# A nanobody against a hydrophobic surface of a Uma2 family endonuclease

## The starting interface

The starting design is a 116-residue nanobody that rests its three complementarity-determining regions (CDRs) and part of its framework on a largely hydrophobic surface of a Uma2 family endonuclease from Cytophagales. All structures and effects on binding described here are computed predictions, not laboratory measurements.

Target sequence: MRVPDVAWIHIERWNALSHDEKESFPHMAPDFVIELKSKTDNLAYLQRKMTKWIKNGVRLAWLVCPDSQTTYIYEPGKPQLAKHFDETLSGGEVLIGFSTRLSDILEY

Starting design: QVQLQESGGGLVQAGGSLRLSCAASGNTSGIIFYGWYRQAPGKEREFVAGINPGGTNYADSVKGRFTISRDNAKNTVYLQMNSLKPEDTAVYYCAALSLSSQGLYWGQGTQVTVSS

Numbering is sequential along each chain and follows no antibody scheme. In CDR1, binder Ile32 touches target Phe98 and Ile105, while binder Phe33 lies against target Leu95 and Phe98. Binder Tyr37, Asn57 and Asn52 hydrogen-bond to the backbone of target Ile96, Gly97 and Ser99, respectively. In CDR3, Leu97, Leu99 and Leu104 together cover target Trp14, Phe32, Ile34, Leu95 and Phe98. Each variant makes one replacement in the running best and is compared with it, and only superior variants are carried forward.

## The loop around target Phe98 and the neighboring strand

F33N is far inferior to the starting design by the score. The binder's phenylalanine lies against target Leu95 and Phe98, whereas the asparagine variant cannot be placed reliably. A small polar amide is probably a poor substitute for a ring on this nonpolar patch.

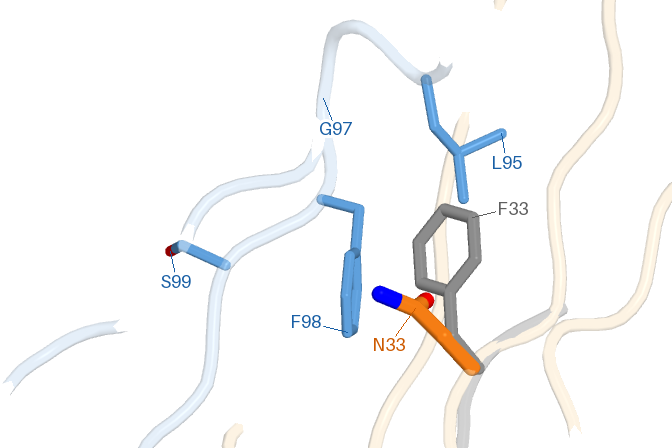
F33N, overlaid on the earlier pose, with the old side chain in gray, the new one in orange and target residues, including Leu95 and Phe98, in blue. Throughout, dashed lines are the polar contacts of just the one model drawn; a bond that most other predictions lack is treated as absent in the text.

N52Q is computed to be favorable and becomes the running best. Glutamine keeps the hydrogen bond to the backbone of target Ser99 and also reaches target Phe98, plausibly through its extra methylene group. The pose shifts, bringing binder Pro53 against target Val6.

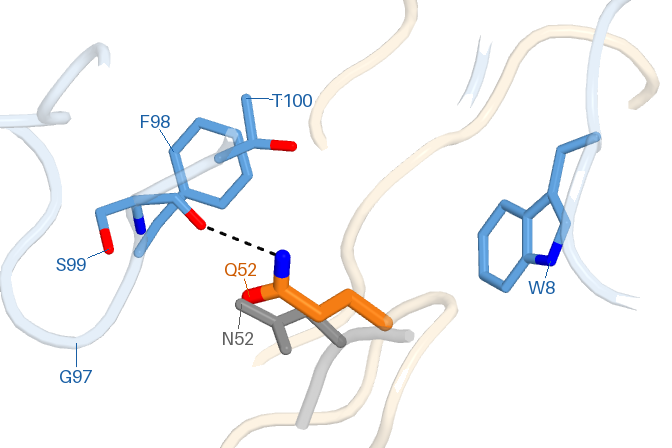
N52Q beside target Phe98, Ser99 and Thr100.

L99G is computed to be strongly unfavorable. In the running best, this CDR3 leucine contacts target Ile9, Trp14 and Ile34; with glycine, no dependable binding arrangement emerges. Removing the side chain presumably uncovers that hydrophobic cluster and may also loosen the loop.

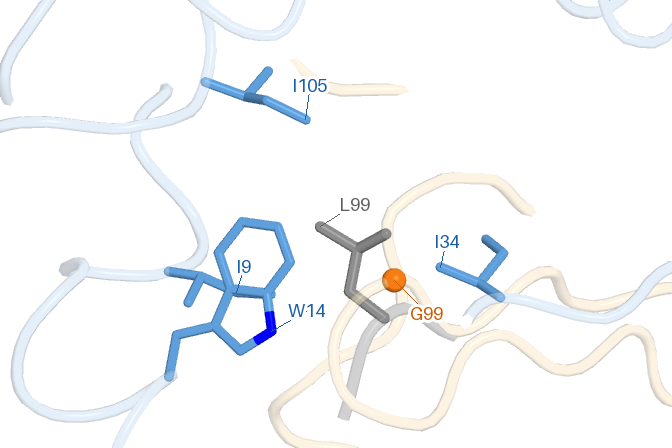
L99G, overlaid on the earlier pose, with target Ile9, Trp14 and Ile34.

G54K is superior by the score and joins N52Q in the running best. The CDR2 glycine only grazes target Val6, the lysine only grazes target Ser99, and binder Pro53 loses its contact with target Val6. These contacts do not explain the gain.

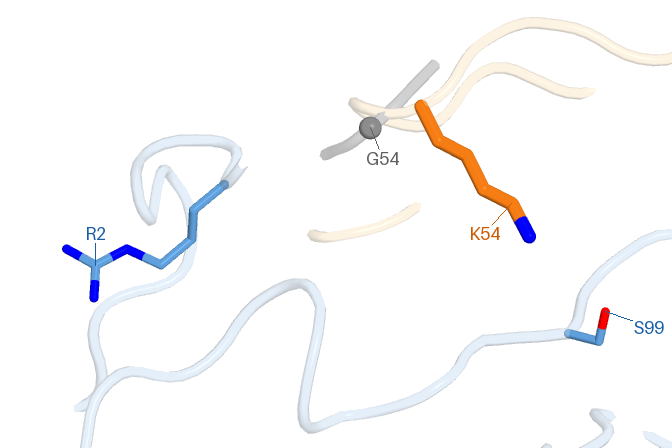
G54K with target Arg2 and Ser99.

With G103K, the design is inferior by the score. The glycine skims target Phe32, Val33 and Ile34, while lysine leans on target Pro30. New hydrogen bonds join binder Gln102 to the backbone of target Ile34 and binder Trp106 to target Asp31. They evidently do not compensate, perhaps because glycine's compactness or flexibility matters beside this strand.

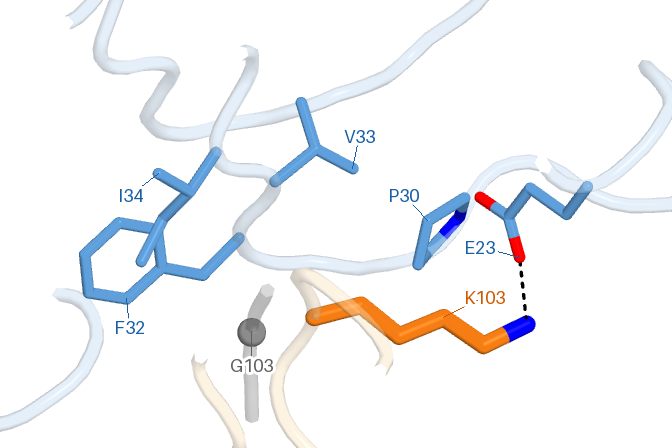
G103K near target Pro30, Phe32, Val33 and Ile34.

F33Y leaves the score essentially unchanged and is not retained. Tyrosine still covers target Leu95 and Phe98, though no longer Gly97. In the shifted pose, binder Gln52 gains a hydrogen bond to target Thr100, while binder Ile32 and Gln102 lose their packing against target Phe98 and Ile34, respectively. Keeping the six-membered aromatic ring appears to be enough here.

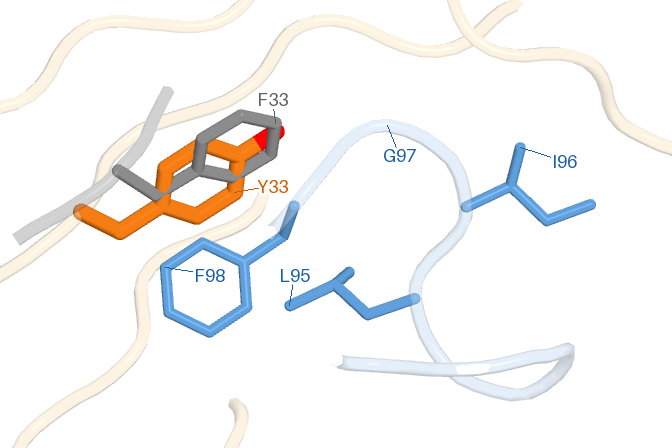
F33Y with target Leu95, Gly97 and Phe98.

I32L is computed to be unfavorable. Both isomers touch target Phe98 and Ile105, so the contact partners offer no explanation. The pose does move, suggesting that the β-branched shape of isoleucine helps to seat CDR1.

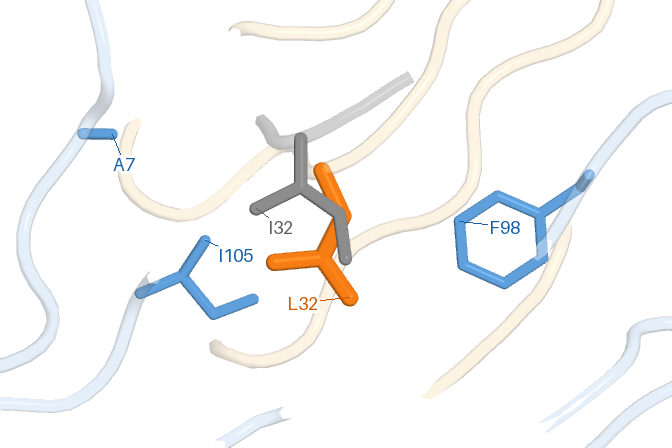
I32L beside target Phe98 and Ile105.

## The surroundings of target Leu95

L104R is far inferior by the score. The binder's leucine packs against target Phe32 and Leu95 and shares a backbone hydrogen bond with that phenylalanine. Arginine keeps Leu95 but leaves Phe32, forming a salt bridge with target Asp31 and both touching and hydrogen-bonding to target Val94. As the pose shifts, binder Gln102 loses its backbone bond and packing with target Ile34. The new polar contacts seem a poor exchange for pairing with the strand.

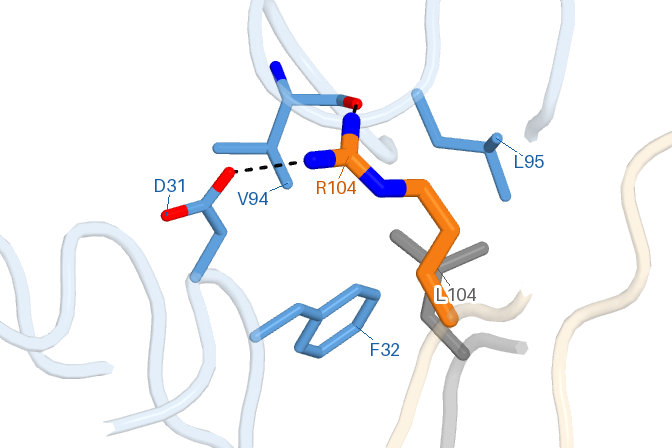
L104R among target Asp31, Phe32, Val94 and Leu95.

For F33H, the computed effect is strongly unfavorable. Histidine still touches target Leu95 and Phe98 but not Gly97, and binder Gln52 loses its hydrogen bond to target Ser99. Taken with the asparagine and tyrosine variants, this suggests that the site needs a larger, less polar ring than imidazole.

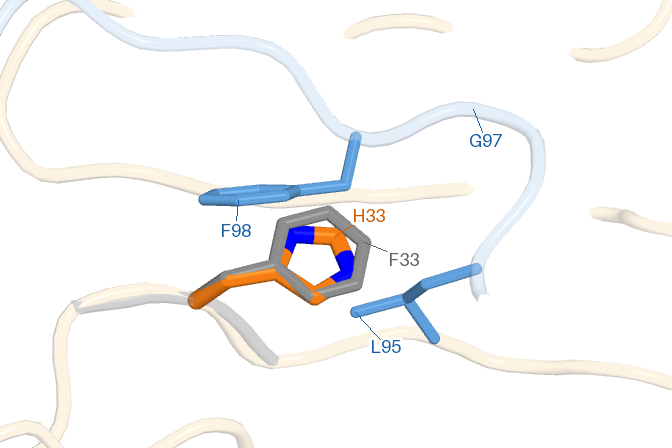
F33H with target Leu95, Gly97 and Phe98, the earlier binder overlaid on the new pose.

A95R proves markedly inferior by the score. The binder's alanine only brushes target Leu95; arginine presses against it and hydrogen-bonds to the backbone of target Val94. The binder moves, gaining contacts with target Asp5 and Val6, but its Tyr37 leaves target Leu95 and the CDR3 backbone bonds to target Phe32 and Ile34 break. The long side chain probably pries the central interface apart.

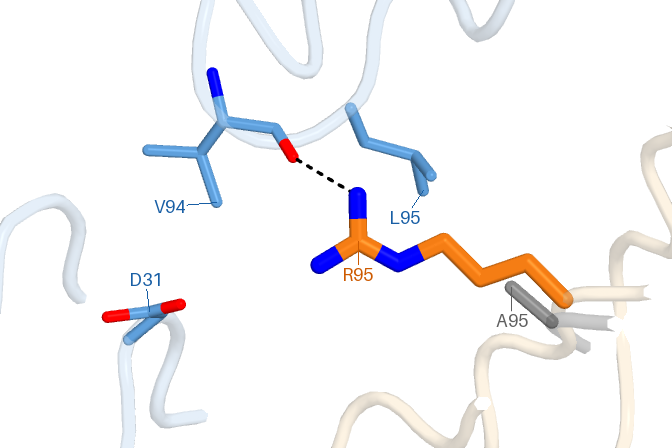
A95R with target Asp31, Val94 and Leu95.

## Contacts at target Ile34 and Ser99

Q102K is about neutral by the score, so glutamine stays. Lysine packs against target Ile11 in place of Ile34, while the backbone hydrogen bond to Ile34 persists. The main chain appears to matter more here than the side chain's packing partner.

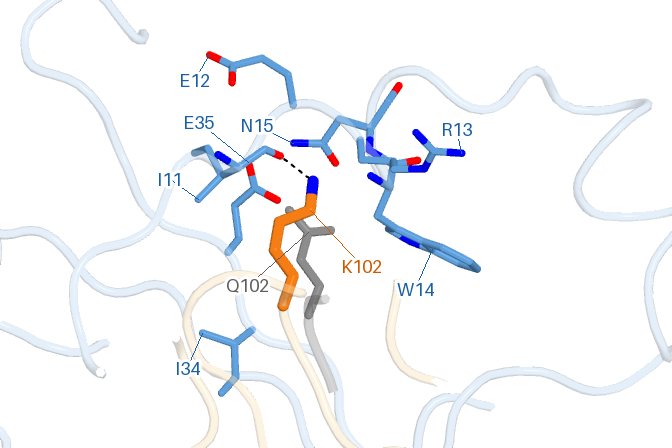
Q102K near target Ile11, Trp14 and Ile34.

L99H is computed to be highly unfavorable. The leucine now contacts target Ile9 and Ile34, whereas histidine meets target Leu106 in a shifted pose. Binder Trp106 gains contacts with target Trp8 and Asp31, and binder Gln102 stops packing against target Ile34. As with glycine, the likely cost is the loss of aliphatic cover over the target's isoleucines.

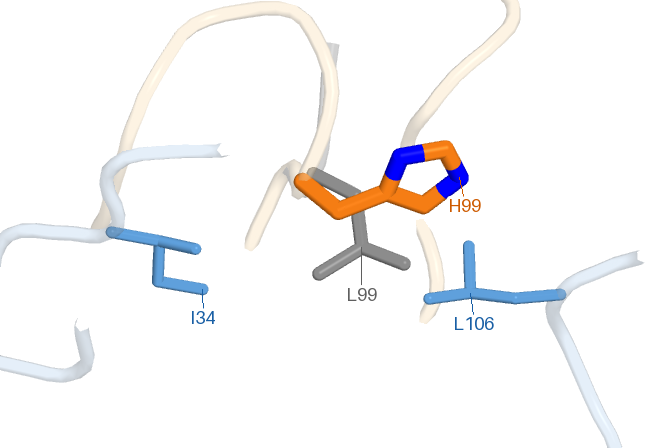
L99H with target Ile34 and Leu106, the earlier binder overlaid on the new pose.

Q52N, which restores the starting residue, is inferior by the score. The hydrogen bond to target Ser99 survives, but the contact with target Phe98 disappears, the pose shifts, and binder Gln102 loses its packing with target Ile34. Glutamine's longer reach thus seems useful with binder Lys54 present as well.

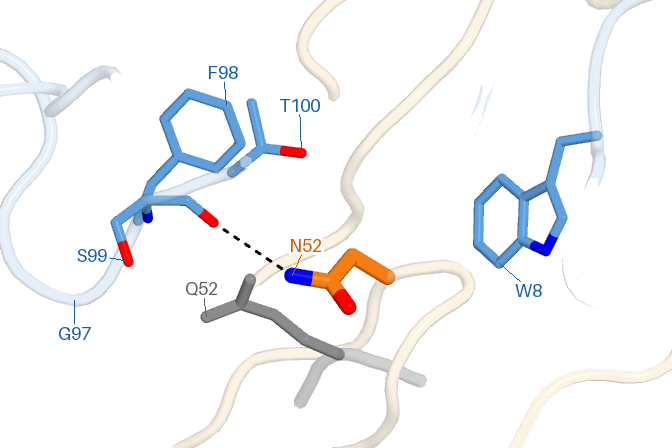
Q52N beside target Phe98, Ser99 and Thr100.

G103Y is computed to be strongly unfavorable. Where glycine lightly skims the strand, tyrosine packs against target Pro30 and Val33, and binder Trp106 gains a hydrogen bond to target Asp31. As with lysine, added contacts accompany a poorer result, which suggests that the loop accommodates a large side chain badly here.

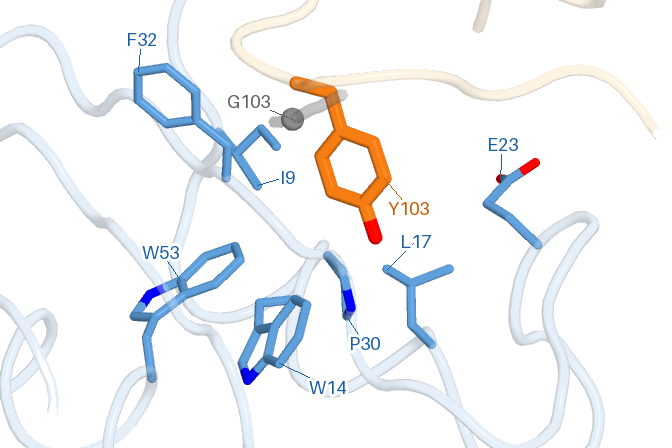
G103Y among target Trp14, Leu17, Pro30 and Phe32.

Q102G is superior by the score and is carried into the running best. Glycine gives up the side-chain packing against target Ile34 but keeps the backbone hydrogen bond. No new contact accounts for the gain; a more flexible backbone may simply pair with the strand more easily.

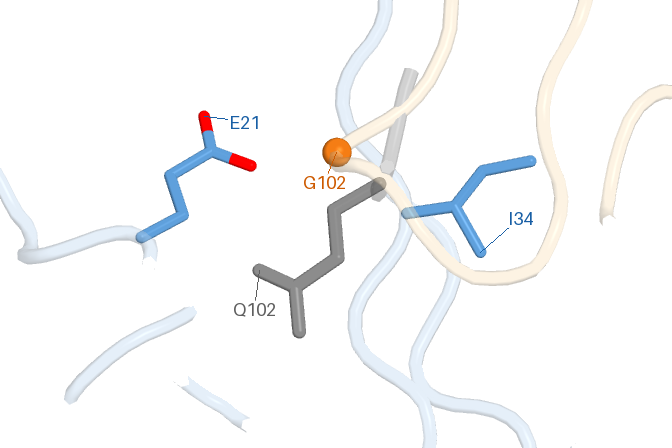
Q102G with target Glu21 and Ile34, the earlier binder overlaid on the new pose.

## Packing against target Phe98 and Phe32

I32Y is far inferior by the score. Tyrosine retains the contacts with target Phe98 and Ile105 and adds a hydrogen bond to target Thr100, but the pose moves. Binder Pro53 and Arg70 lose target Trp8, and binder Leu99 trades target Ile34 for Ile105. As with leucine, a change of shape here seems to unseat the binder.

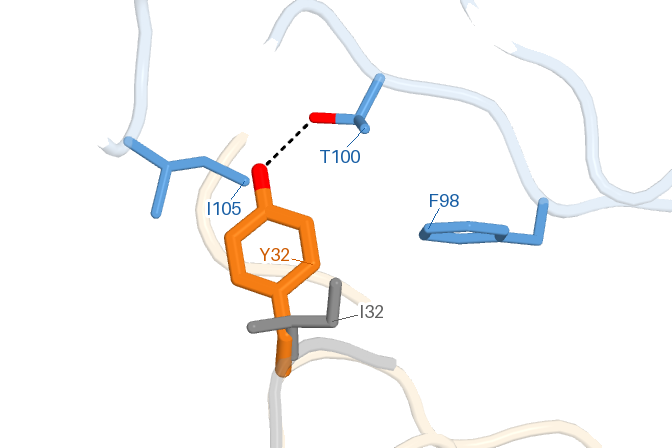
I32Y with target Phe98, Thr100 and Ile105, the earlier binder overlaid on the new pose.

For L104F, the computed outcome is strongly unfavorable. The binder adopts a different pose, in which the new ring touches target Leu95 but both the packing and the backbone bond with target Phe32 are gone. Since arginine also loses these, leucine's particular size and shape probably matter beyond hydrophobicity alone.

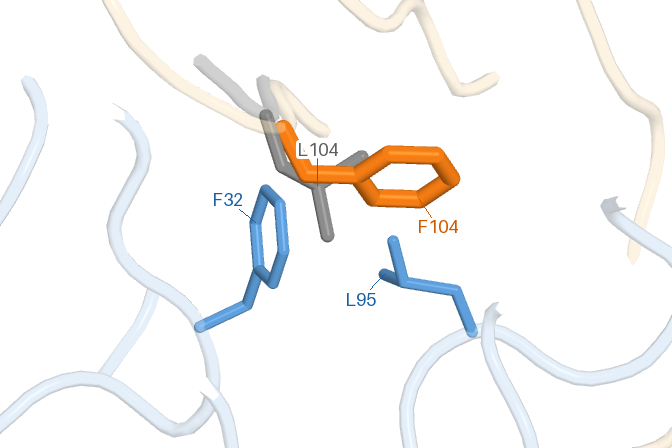
L104F with target Phe32 and Leu95, the earlier binder overlaid on the new pose.

## The interface as a whole

The best design overall is N52Q+G54K+Q102G. It is far superior to the starting design by the score, and its interface is predicted with confidence.

Final design: QVQLQESGGGLVQAGGSLRLSCAASGNTSGIIFYGWYRQAPGKEREFVAGIQPKGTNYADSVKGRFTISRDNAKNTVYLQMNSLKPEDTAVYYCAALSLSSGGLYWGQGTQVTVSS

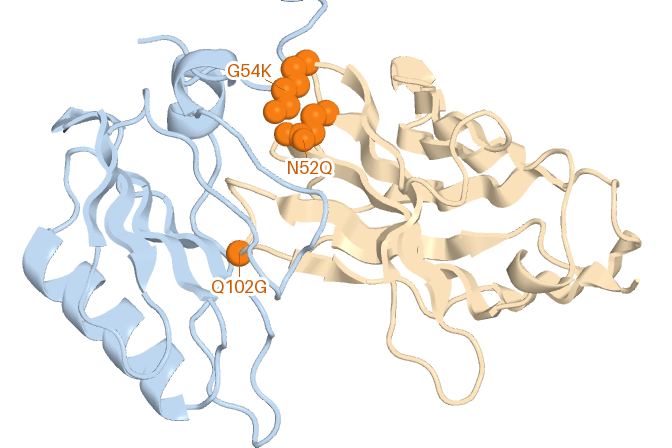
The final complex, with the target in pale blue, the binder in pale orange and the side chains that differ from the start as orange spheres.

The predictions favor a binder that covers target Phe32, Ile34, Leu95, Phe98 and Ile105 with closely fitted nonpolar side chains. On the binder, this means isoleucine at 32, phenylalanine or tyrosine at 33, and leucine at 99 and 104. Binder Tyr37, Phe47, Asn57 and Leu97 also contact this surface, although no variant tests them.

The favored hydrogen bonds run to the target's backbone. Binder Gln52 bonds to target Ser99 while reaching Phe98, and the main chain at binder positions 102 and 104 pairs with target Ile34 and Phe32. Of the residues tried, glycine does best at binder positions 102 and 103, and lysine is preferred at 54 for reasons the contacts leave open.

The predictions disfavor smaller or more polar substitutes such as glycine at binder position 99, asparagine at 33 and histidine at either, along with bulky side chains at 32, 95, 103 and 104. An added hydrogen bond or salt bridge is not expected to strengthen binding if it displaces the hydrophobic packing or pulls CDR3 away from the target's strand.